Side chain swaps in a nanobody against a RimJ/RimL acetyltransferase

The starting design was a 121-residue nanobody against a RimJ/RimL family protein N-acetyltransferase from Pseudonocardiaceae. It sat with CDR3 stretched along the target's strands and neighbouring helices, while CDR1 and CDR2 met a loop and the helix following it. All structures and binding outcomes here were computed predictions, and none was measured.

Target sequence: MRLREWTVEDAAWYAGATRDPEVQRYTTDPPTLTAEQVADAIRALPANPAAASFCVEDAGERCGNVAVEVEDGVGHVSYLIAANARGRGLATRALTELVAWIFDNHLAGELRLWTHRDNTASRKVAERAGFVRDPDRDEDRVVKGAVWPTVAYRLVR

Starting nanobody: QVQLVESGGGVVQPGRSLRLSCAASGFTSTFAGMGWYRQAPGKQRELVARIDRGDDTTNYADSVKGRFTISRDNSKNTMYLQMNSLKPEDTAVYYCAAINIFNSEGGKIHWGQGTQVTVSS

The predicted pose of the binder on its target:
Amino acid sequence: MRLREWTVEDAAWYAGATRDPEVQRYTTDPPTLTAEQVADAIRALPANPAAASFCVEDAGERCGNVAVEVEDGVGHVSYLIAANARGRGLATRALTELVAWIFDNHLAGELRLWTHRDNTASRKVAERAGFVRDPDRDEDRVVKGAVWPTVAYRLVR
Amino acid sequence: QVQLVESGGGVVQPGRSLRLSCAASGFTSTFAGMGWYRQAPGKQRELVARIDRGDDTTNYADSVKGRFTISRDNSKNTMYLQMNSLKPEDTAVYYCAAINIFNSEGGKIHWGQGTQVTVSS
């Protein structure tokens, strides 16, 4: 498994992966993204010094995404594993590598993430990657028209 | 480089209309969707309306359905909220918000500075 830069040739894969109902349960991406819209976002990534996103690749296959957006020294991280790549330990490995990359490049001193309360798999991933609960940041969020009860995590360097 | 700038707020009497605008810059090719949120004094921020980038699917809070309409003009990178039949309960600071593509759980929401809407007799 490795993290690599997205390329525009990956755009159709990402758009298709986000349409999967199991992926849609816990992603903020709408199921309506087109390959060209994803390609435009990929082209824009290098120009944004406050953001990074990487393709999770394993055995030559695209498996998911890890991302960070930095504001005021805080890195807001997210991760997604495609439905057909789940159950292989990839999310924990990918998040751990992203954390190391963020800290090695001095991009942030604190990392934050949130998950849907009922997403037990994502919560275990955060814990295994060294994140700890941050209950003061728990909140209900409106995502794609539904109310999501969410729990917050943090990791301090 | 993301900037969201709201305008169109003000003081109006109940039953009147306002139109809010959100001008977006530095980001139009990376957003997955945009929306309007509001925060009344002493209350948590709540979703008012959102519009998805792909097919412009819209969602509204129950309290505003039938009265508010969200729309987008891609040629101007501007989102609008038409607010009809305003009530005192709509009094709040209204915020434009956006979320980037490549986010899942934990992704950052980008916010504007807010515009005040006050509905009073």
């Amino acid at each position: 498994m490795r993290l690599r830069e997205w390329t525009v040739e990956d755009a159709a894969w990402y758009a298709g992966a986000t349409r999967d109902p199991e992926v849609q349960r816990y992603t903020t991406d709408p199921p309506t993204l087109t390959a060209e819209q994803v390609a435009d976002a990929i082209r824009a990534l290098p120009a944004n010094p406050a953001a990074a996103s990487f393709c999770v690749e394993d055995a030559g296959e695209r498996c998911g995404n890890v991302a960070v957006e930095v504001e005021d020294g805080v890195g807001h991280v997210s991760y997604l594993i495609a439905a057909n790549a789940r159950g292989r330990g990839l999310a924990t490995r990918a998040l751990t590598e992203l954390v190391a990359w963020i800290f090695d490049n001095h991009l942030a001193g604190e990392l934050r993430l949130w998950t849907h309360r009922d997403n037990t798999a994502s919560r275990k991933v955060a814990e295994r990657a060294g994140f700890v609960r941050d209950p003061d940041r728990d909140e209900d969020r409106v995502v794609k028209g539904a109310v999501w009860p969410t729990v917050a995590y943090r990791l301090v360097r | 480089q993301v900037q969201l700038v709201e305008s169109g707020g003000g003081v109006v009497q109940p039953g009147r209309s306002l139109r809010l605008s959100c001008a977006a810059s530095g980001f139009t090719s990376t957003f997955a969707g945009m929306g309007w949120y509001r925060q009344a004094p002493g209350k948590q921020r709540e979703l008012v309306a959102r519009i998805d980038r792909g097919d412009d699917t819209t969602n509204y809070a129950d309290s505003v359905k039938g009265r508010f309409t969200i729309s987008r003009d891609n040629s101007k990178n501007t989102m609008y909220l038409q607010m009809n039949s305003l009530k005192p309960e709509d009094t709040a600071v209204y915020y434009c918000a956006a979320i980037n593509i490549f986010n899942s759980e934990g992704g950052k929401i980008h916010w504007g500075q807010g515009t005040q809407v006050t509905v009073s007799s």

Numbering is sequential along each chain, with no antibody scheme. Every swap was in the binder, and each mutant was built on and compared with the baseline, meaning the best design so far.

F102Y added a hydroxyl to CDR3's Phe102, which sat in a largely hydrophobic target pocket including Trp6, Tyr14, Ile42 and Leu45. The change seemed to hurt predicted binding badly. No reliable pose emerged, possibly because the pocket had neither room nor a hydrogen-bond partner for the hydroxyl.

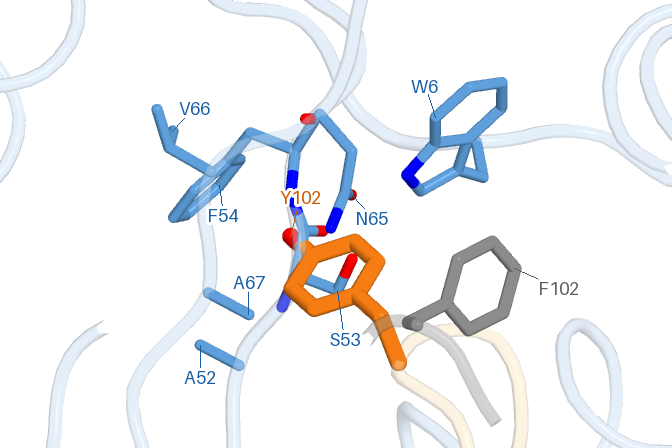
F102Y laid onto the earlier pose near target Trp6, Ser53 and Asn65, with the old side chain gray, the new one orange and target residues blue. Only one of the repeated predictions is pictured each time, with dashes for its possible hydrogen bonds; the discussion ignores those that don't recur across predictions.

T30V replaced CDR1's Thr30, which rested against target Ala41. What it did, basically, was leave predicted binding about as it was, so the baseline stayed. The similarly shaped valine kept that contact, suggesting the hydroxyl mattered little.

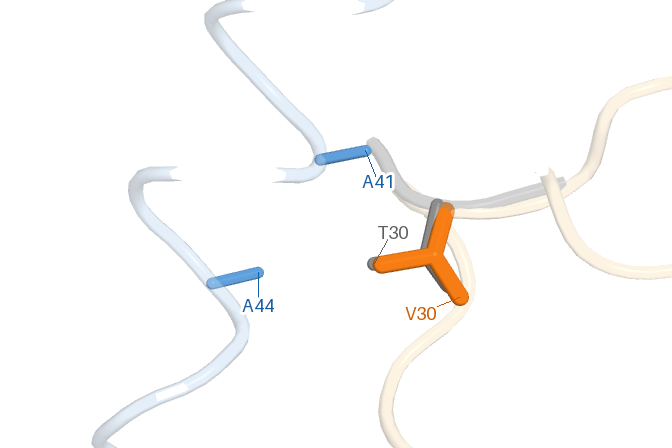
T30V beside target Ala41 and Ala44.

I99V/I101V/N103Q/K108L altered CDR3, where Ile99 touched target Thr28, Ile101 met target Leu33 and Ala41, Asn103 made backbone hydrogen bonds with target Thr27 and Thr28, and Lys108 formed a salt bridge with target Glu71. The binder's predicted hold was far weaker. It could not be placed confidently. Reduced packing and a lost charge pair were plausible causes, but inseparable here.

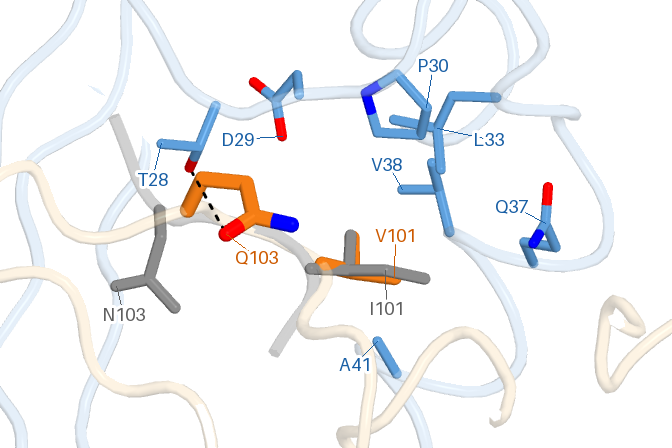
N103Q and I101V near target Thr28, Asp29, Leu33 and Ala41.

G107S put a side chain on CDR3's Gly107, whose backbone hydrogen-bonded to target Trp114. Predicted affinity decreased sharply. No dependable pose remained, suggesting that this spot needed glycine's small size or backbone freedom.

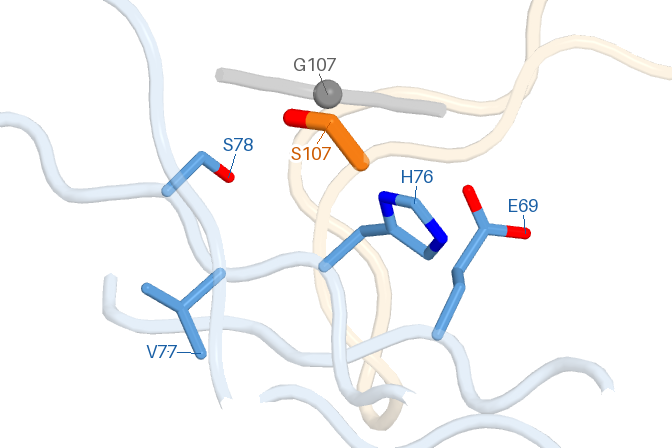
G107S laid onto the earlier pose near target Glu69, His76 and Ser78.

H110A removed the hydrogen bond from CDR3's His110 to target Glu69. This mutant was expected to bind less avidly than the baseline. Alanine made no lasting contact, and other CDR3 contacts shifted. Losing a polar partner for the target's carboxylate was the simplest explanation.

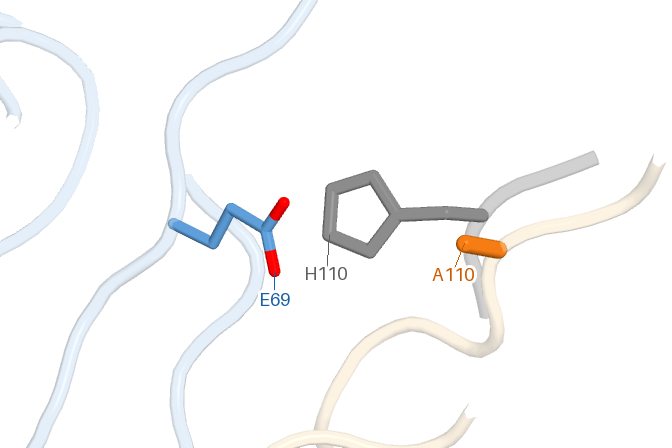
H110A beside target Glu69.

G54A/N103S changed CDR2's Gly54, which grazed target Thr32 and Gln37, and CDR3's Asn103, with its backbone bonds to target Thr27 and Thr28. The pair was predicted to leave the nanobody binding much less tightly. Its placement became uncertain. Either swap might have disturbed a loop's shape.

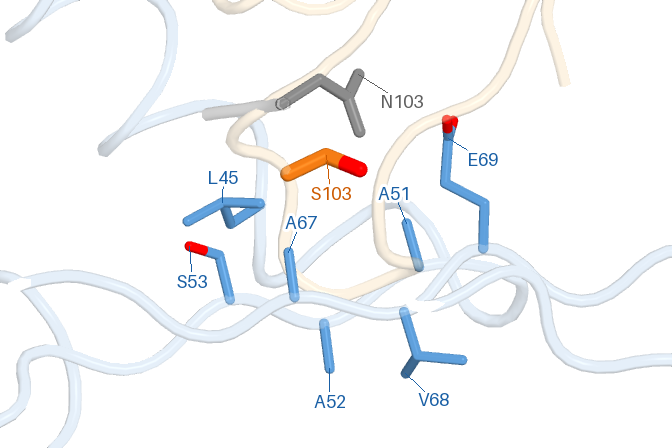
N103S laid onto the earlier pose near target Ala52, Ala67 and Glu69.

I101F/G106M enlarged CDR3's Ile101, against target Leu33 and Ala41, and Gly106, paired backbone to backbone with target Trp114. The change seemed to hurt modelled binding severely. There was no trustworthy pose to inspect, though crowding at either site could have been responsible.

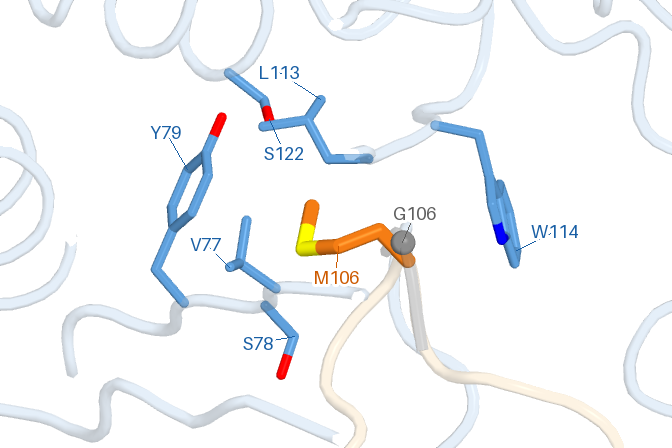
G106M near target Ser78, Tyr79 and Trp114.

G33W/E105G replaced CDR1's Gly33, which had no steady contact, and CDR3's Glu105, which lay against target Tyr26 and Trp114 and hydrogen-bonded to target His116, Asn119 and Ser122. What this did was boost predicted binding, and it became the baseline. The new Trp33 packed against and hydrogen-bonded to target Thr28, while Gly105's backbone bonded to target Ser78. The indole may have filled empty space, or glycine may have spared the cost of burying a charge. Binder Arg50 and Ile101 also gained contacts with target Thr28 and Tyr14, respectively.

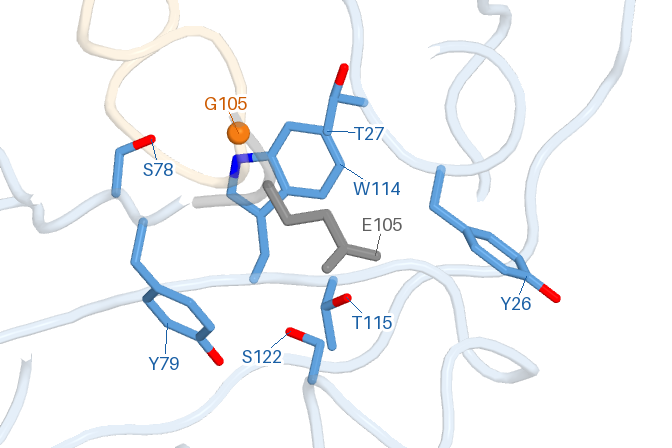
E105G among target Tyr26, Ser78, Trp114 and Ser122.

D52E/R53I/G105E/K108L changed CDR2's Asp52 and Arg53, which touched target Pro30 and Gln37 respectively, plus CDR3's Gly105 and Lys108, partners of target Ser78 and Glu71. The computed hold on the target was much weaker. No convincing pose formed. Adding a negative charge while removing positive ones may have suited this acidic site poorly.

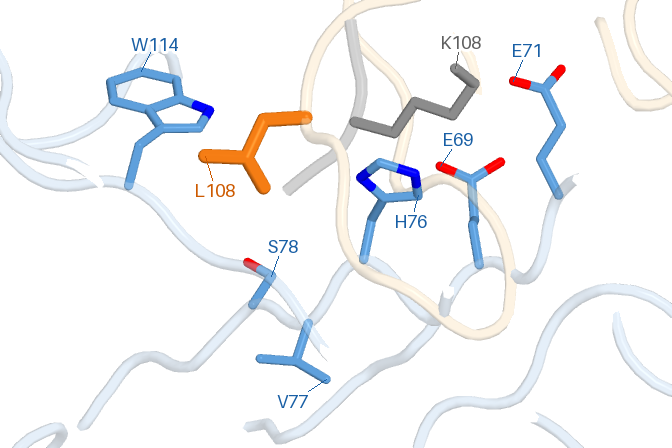
K108L laid onto the earlier pose near target Glu69, Glu71 and His76.

I101V alone shortened binder Ile101, by then packed against target Tyr14, Leu33, Val38 and Ala41. Predicted affinity was roughly maintained, and the swap was not kept. Valine met target Gln37, Val38 and Ala41, so a smaller branched side chain apparently served this helix well enough.

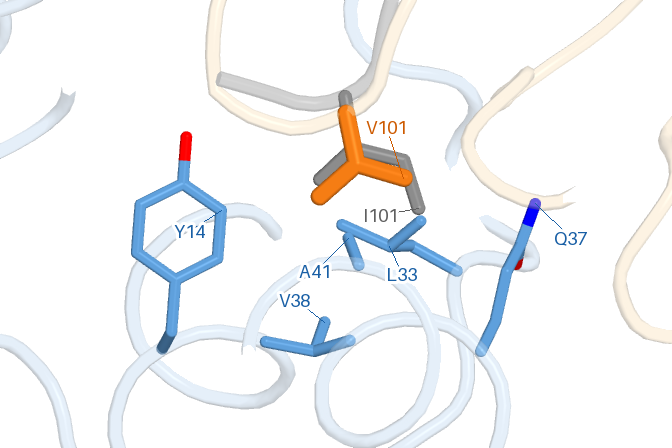
I101V among target Tyr14, Leu33, Gln37, Val38 and Ala41.

R50D/S104R replaced CDR2's Arg50, hydrogen-bonded to the backbone of target Thr28, and CDR3's Ser104, bonded to target Thr28 and Asp29. The mutant was predicted to bind less avidly than the baseline. Binder Arg104 gained a salt bridge to target Asp29, but binder Asp50 found no stable partner and Trp33 lost its grip on target Thr28. Those losses may have outweighed the new charge pair.

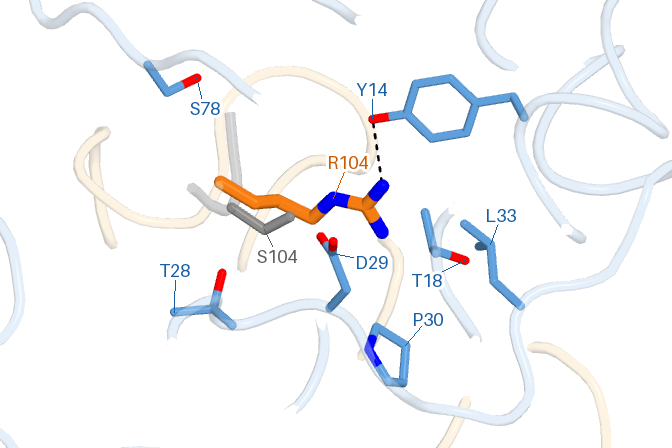
S104R near target Tyr14, Thr28, Asp29 and Ser78.

R50S/N100R/N103R/G105T changed binder Arg50, bonded to target Thr28, along with CDR3's Asn100 and Asn103, both bonded to target Glu69, and Gly105, bonded to target Ser78. In the prediction, this left the nanobody binding less tightly. Both arginines formed salt bridges with target Glu69, and the threonine bonded to target Tyr79's backbone. However, the serine made no steady contact and binder Trp33 again let go of target Thr28, hinting that the original Arg50 helped support that patch.

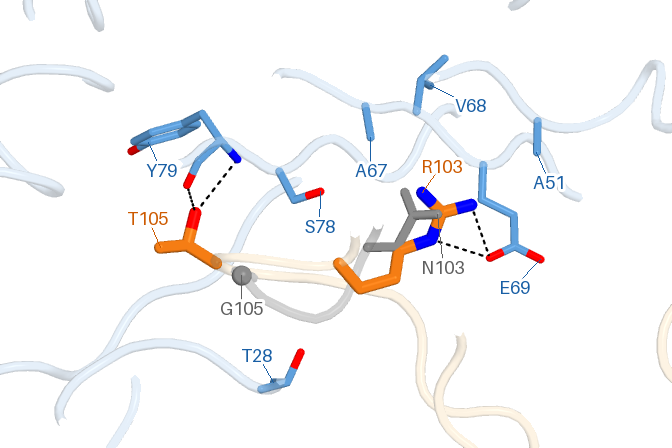
N103R and G105T near target Thr28, Glu69, Ser78 and Tyr79.

R53L/N103Q/G105E/K108L swapped binder residues that contacted target Gln37, Glu69, Ser78 and Glu71, respectively. The combination seemed to hurt predicted binding greatly. No settled pose was found. Suspicion fell on G105E and K108L, shared with an earlier poor mutant, since both made CDR3 more negative near target glutamates.

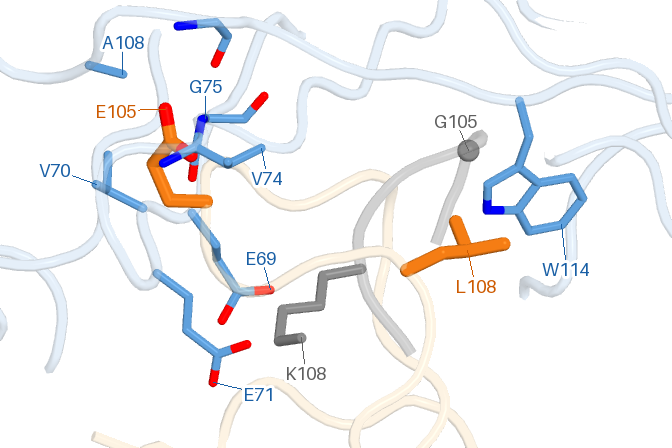
K108L and G105E laid onto the earlier pose, with target Glu69, Glu71 and Trp114.

G106A added a methyl to binder Gly106, whose backbone bonded to target Trp114. Basically, it left predicted binding about where it was, and the baseline stood. Alanine kept a backbone bond and packed against that tryptophan, while binder Gly105 lost its bond to target Ser78, perhaps an even trade.

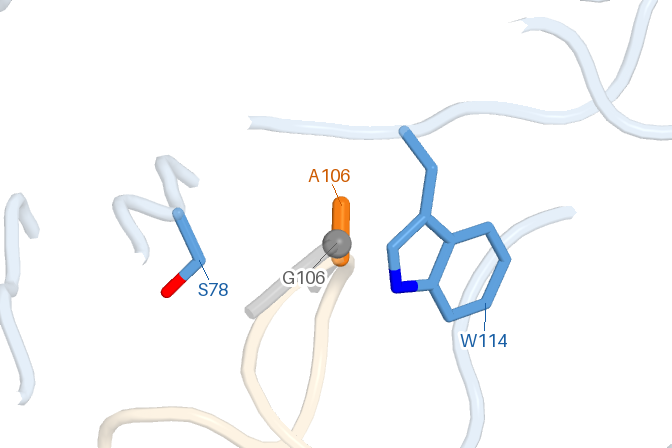
G106A beside target Ser78 and Trp114.

R53L alone replaced CDR2's Arg53, which leaned on target Gln37. The binder's predicted hold was stronger, and this became the baseline. Leucine only brushed that glutamine, so its own contacts did not explain the gain. CDR1 may have settled better: its Phe31 and Ala32 gained backbone hydrogen bonds to target Gln37, and its Trp33 shifted its packing from target Thr28 to Pro30.

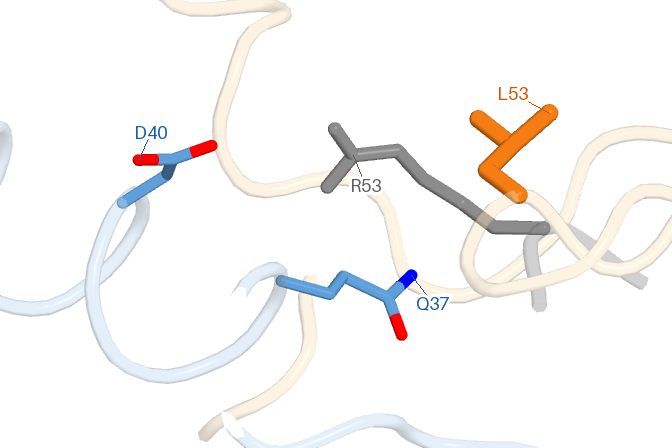
R53L near target Gln37 and Asp40.

L53G/N100S/G105E/K108L changed binder Leu53, lightly touching target Gln37, and CDR3's Asn100, Gly105 and Lys108, paired respectively with target Glu69, Tyr79 and Glu71. Computed affinity decreased steeply. The nanobody adopted a different pose, with its Glu105 forming a salt bridge to target Arg141 and its Leu108 among target Tyr14, Leu33, Val38 and Ala41. Trading a charged anchor for a greasy residue may have drawn the loop toward that hydrophobic patch.

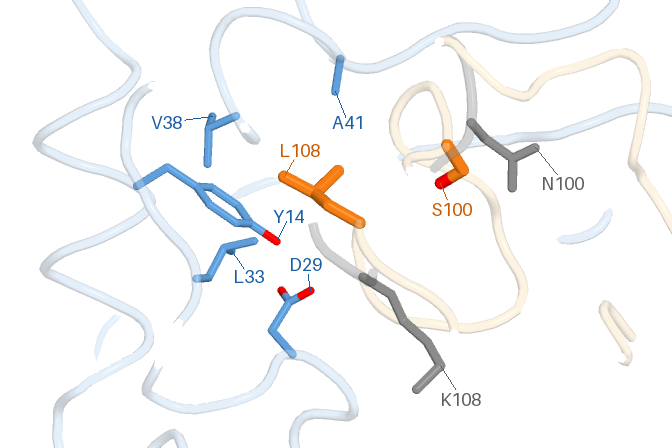
K108L and N100S, with the old binder laid onto the new pose, near target Tyr14, Leu33 and Val38.

I99Q/I101V/N103Q/I109Q altered CDR3, where Ile99 touched target Thr28, Ile101 sat among target Tyr14, Leu33, Gln37 and Val38, Asn103 bonded to target Glu69, and Ile109 skimmed target Trp114 and Arg141. The mutant was expected to bind more avidly than the baseline and replaced it. Binder Gln99 and Gln109 hydrogen-bonded to target Thr28 and Arg141, respectively. Binder Val101 packed against target Gln37 and Ala41, and Gln103 against target Glu69. Giving polar target residues amide partners in place of isoleucines plausibly helped, although no swap could be credited alone.

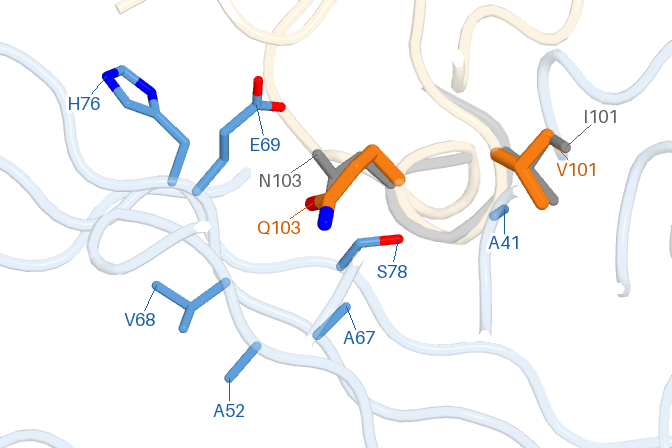
I101V and N103Q near target Ala41, Ala67, Glu69 and Ser78.

D52W/G106I/G107V/H110N changed binder Asp52, against target Pro30 and Thr32, the CDR3 glycines bonded to target Trp114, and binder His110, bonded to target Glu69. The swaps were predicted to leave the nanobody binding far less tightly. The tryptophan met target Pro30 and Pro31, the isoleucine target Glu69 and His76, and the valine target Trp114. But the glycines' backbone bonds were gone, as were the bonds from binder positions 100 and 110 to target Glu69. The branched side chains may have pushed CDR3 away from the strands.

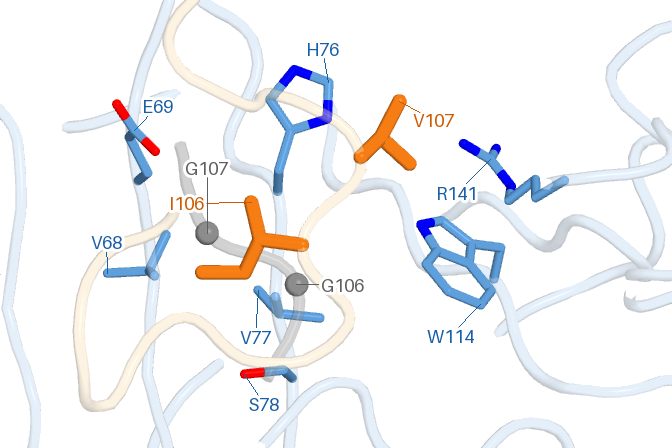
G106I and G107V, with the old binder laid onto the new pose, near target Glu69, His76 and Trp114.

The best design overall carried G33W/R53L/I99Q/I101V/N103Q/E105G/I109Q. It had a confidently modelled interface and was predicted to bind far better than the start.

Final nanobody: QVQLVESGGGVVQPGRSLRLSCAASGFTSTFAWMGWYRQAPGKQRELVARIDLGDDTTNYADSVKGRFTISRDNSKNTMYLQMNSLKPEDTAVYYCAAQNVFQSGGGKQHWGQGTQVTVSS

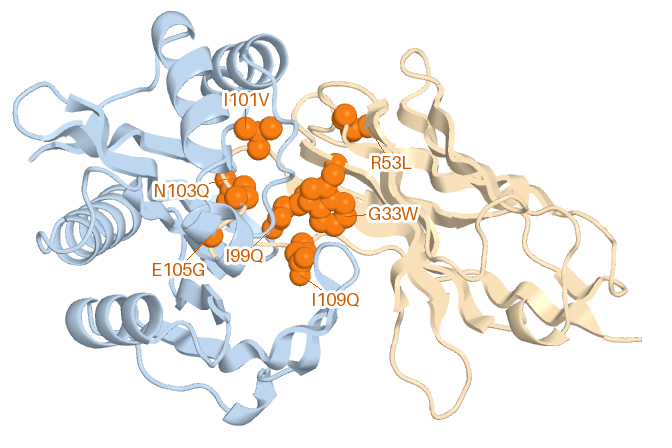
The whole final complex, with the target pale blue, the binder pale orange and side chains that differ from the start as orange spheres.

The predictions favored an interface carried mainly by CDR3. Binder Phe102 filled the hydrophobic pocket, where even tyrosine fared badly, and either isoleucine or valine served at 101. Binder Ser104 held target Thr28 and Asp29, and glycines at 105 to 107 made backbone bonds with target Ser78, Tyr79 and Trp114. Alanine was tolerated at binder position 106, but serine at 107 was not.

Around that core, the predictions favored polar partners: binder Asn100 and His110 for target Glu69, binder Lys108 for target Glu71, and glutamines at 99 and 109 for target Thr28 and Arg141. Outside CDR3, they preferred leucine over arginine at 53 and designs retaining Arg50, while Trp33 was only tested together with Gly105. The things to avoid were bulk in the glycine stretch and new salt bridges bought at the cost of existing contacts. Every mutant containing K108L or restoring binder Glu105 was also predicted to bind far worse, though neither swap was tried alone.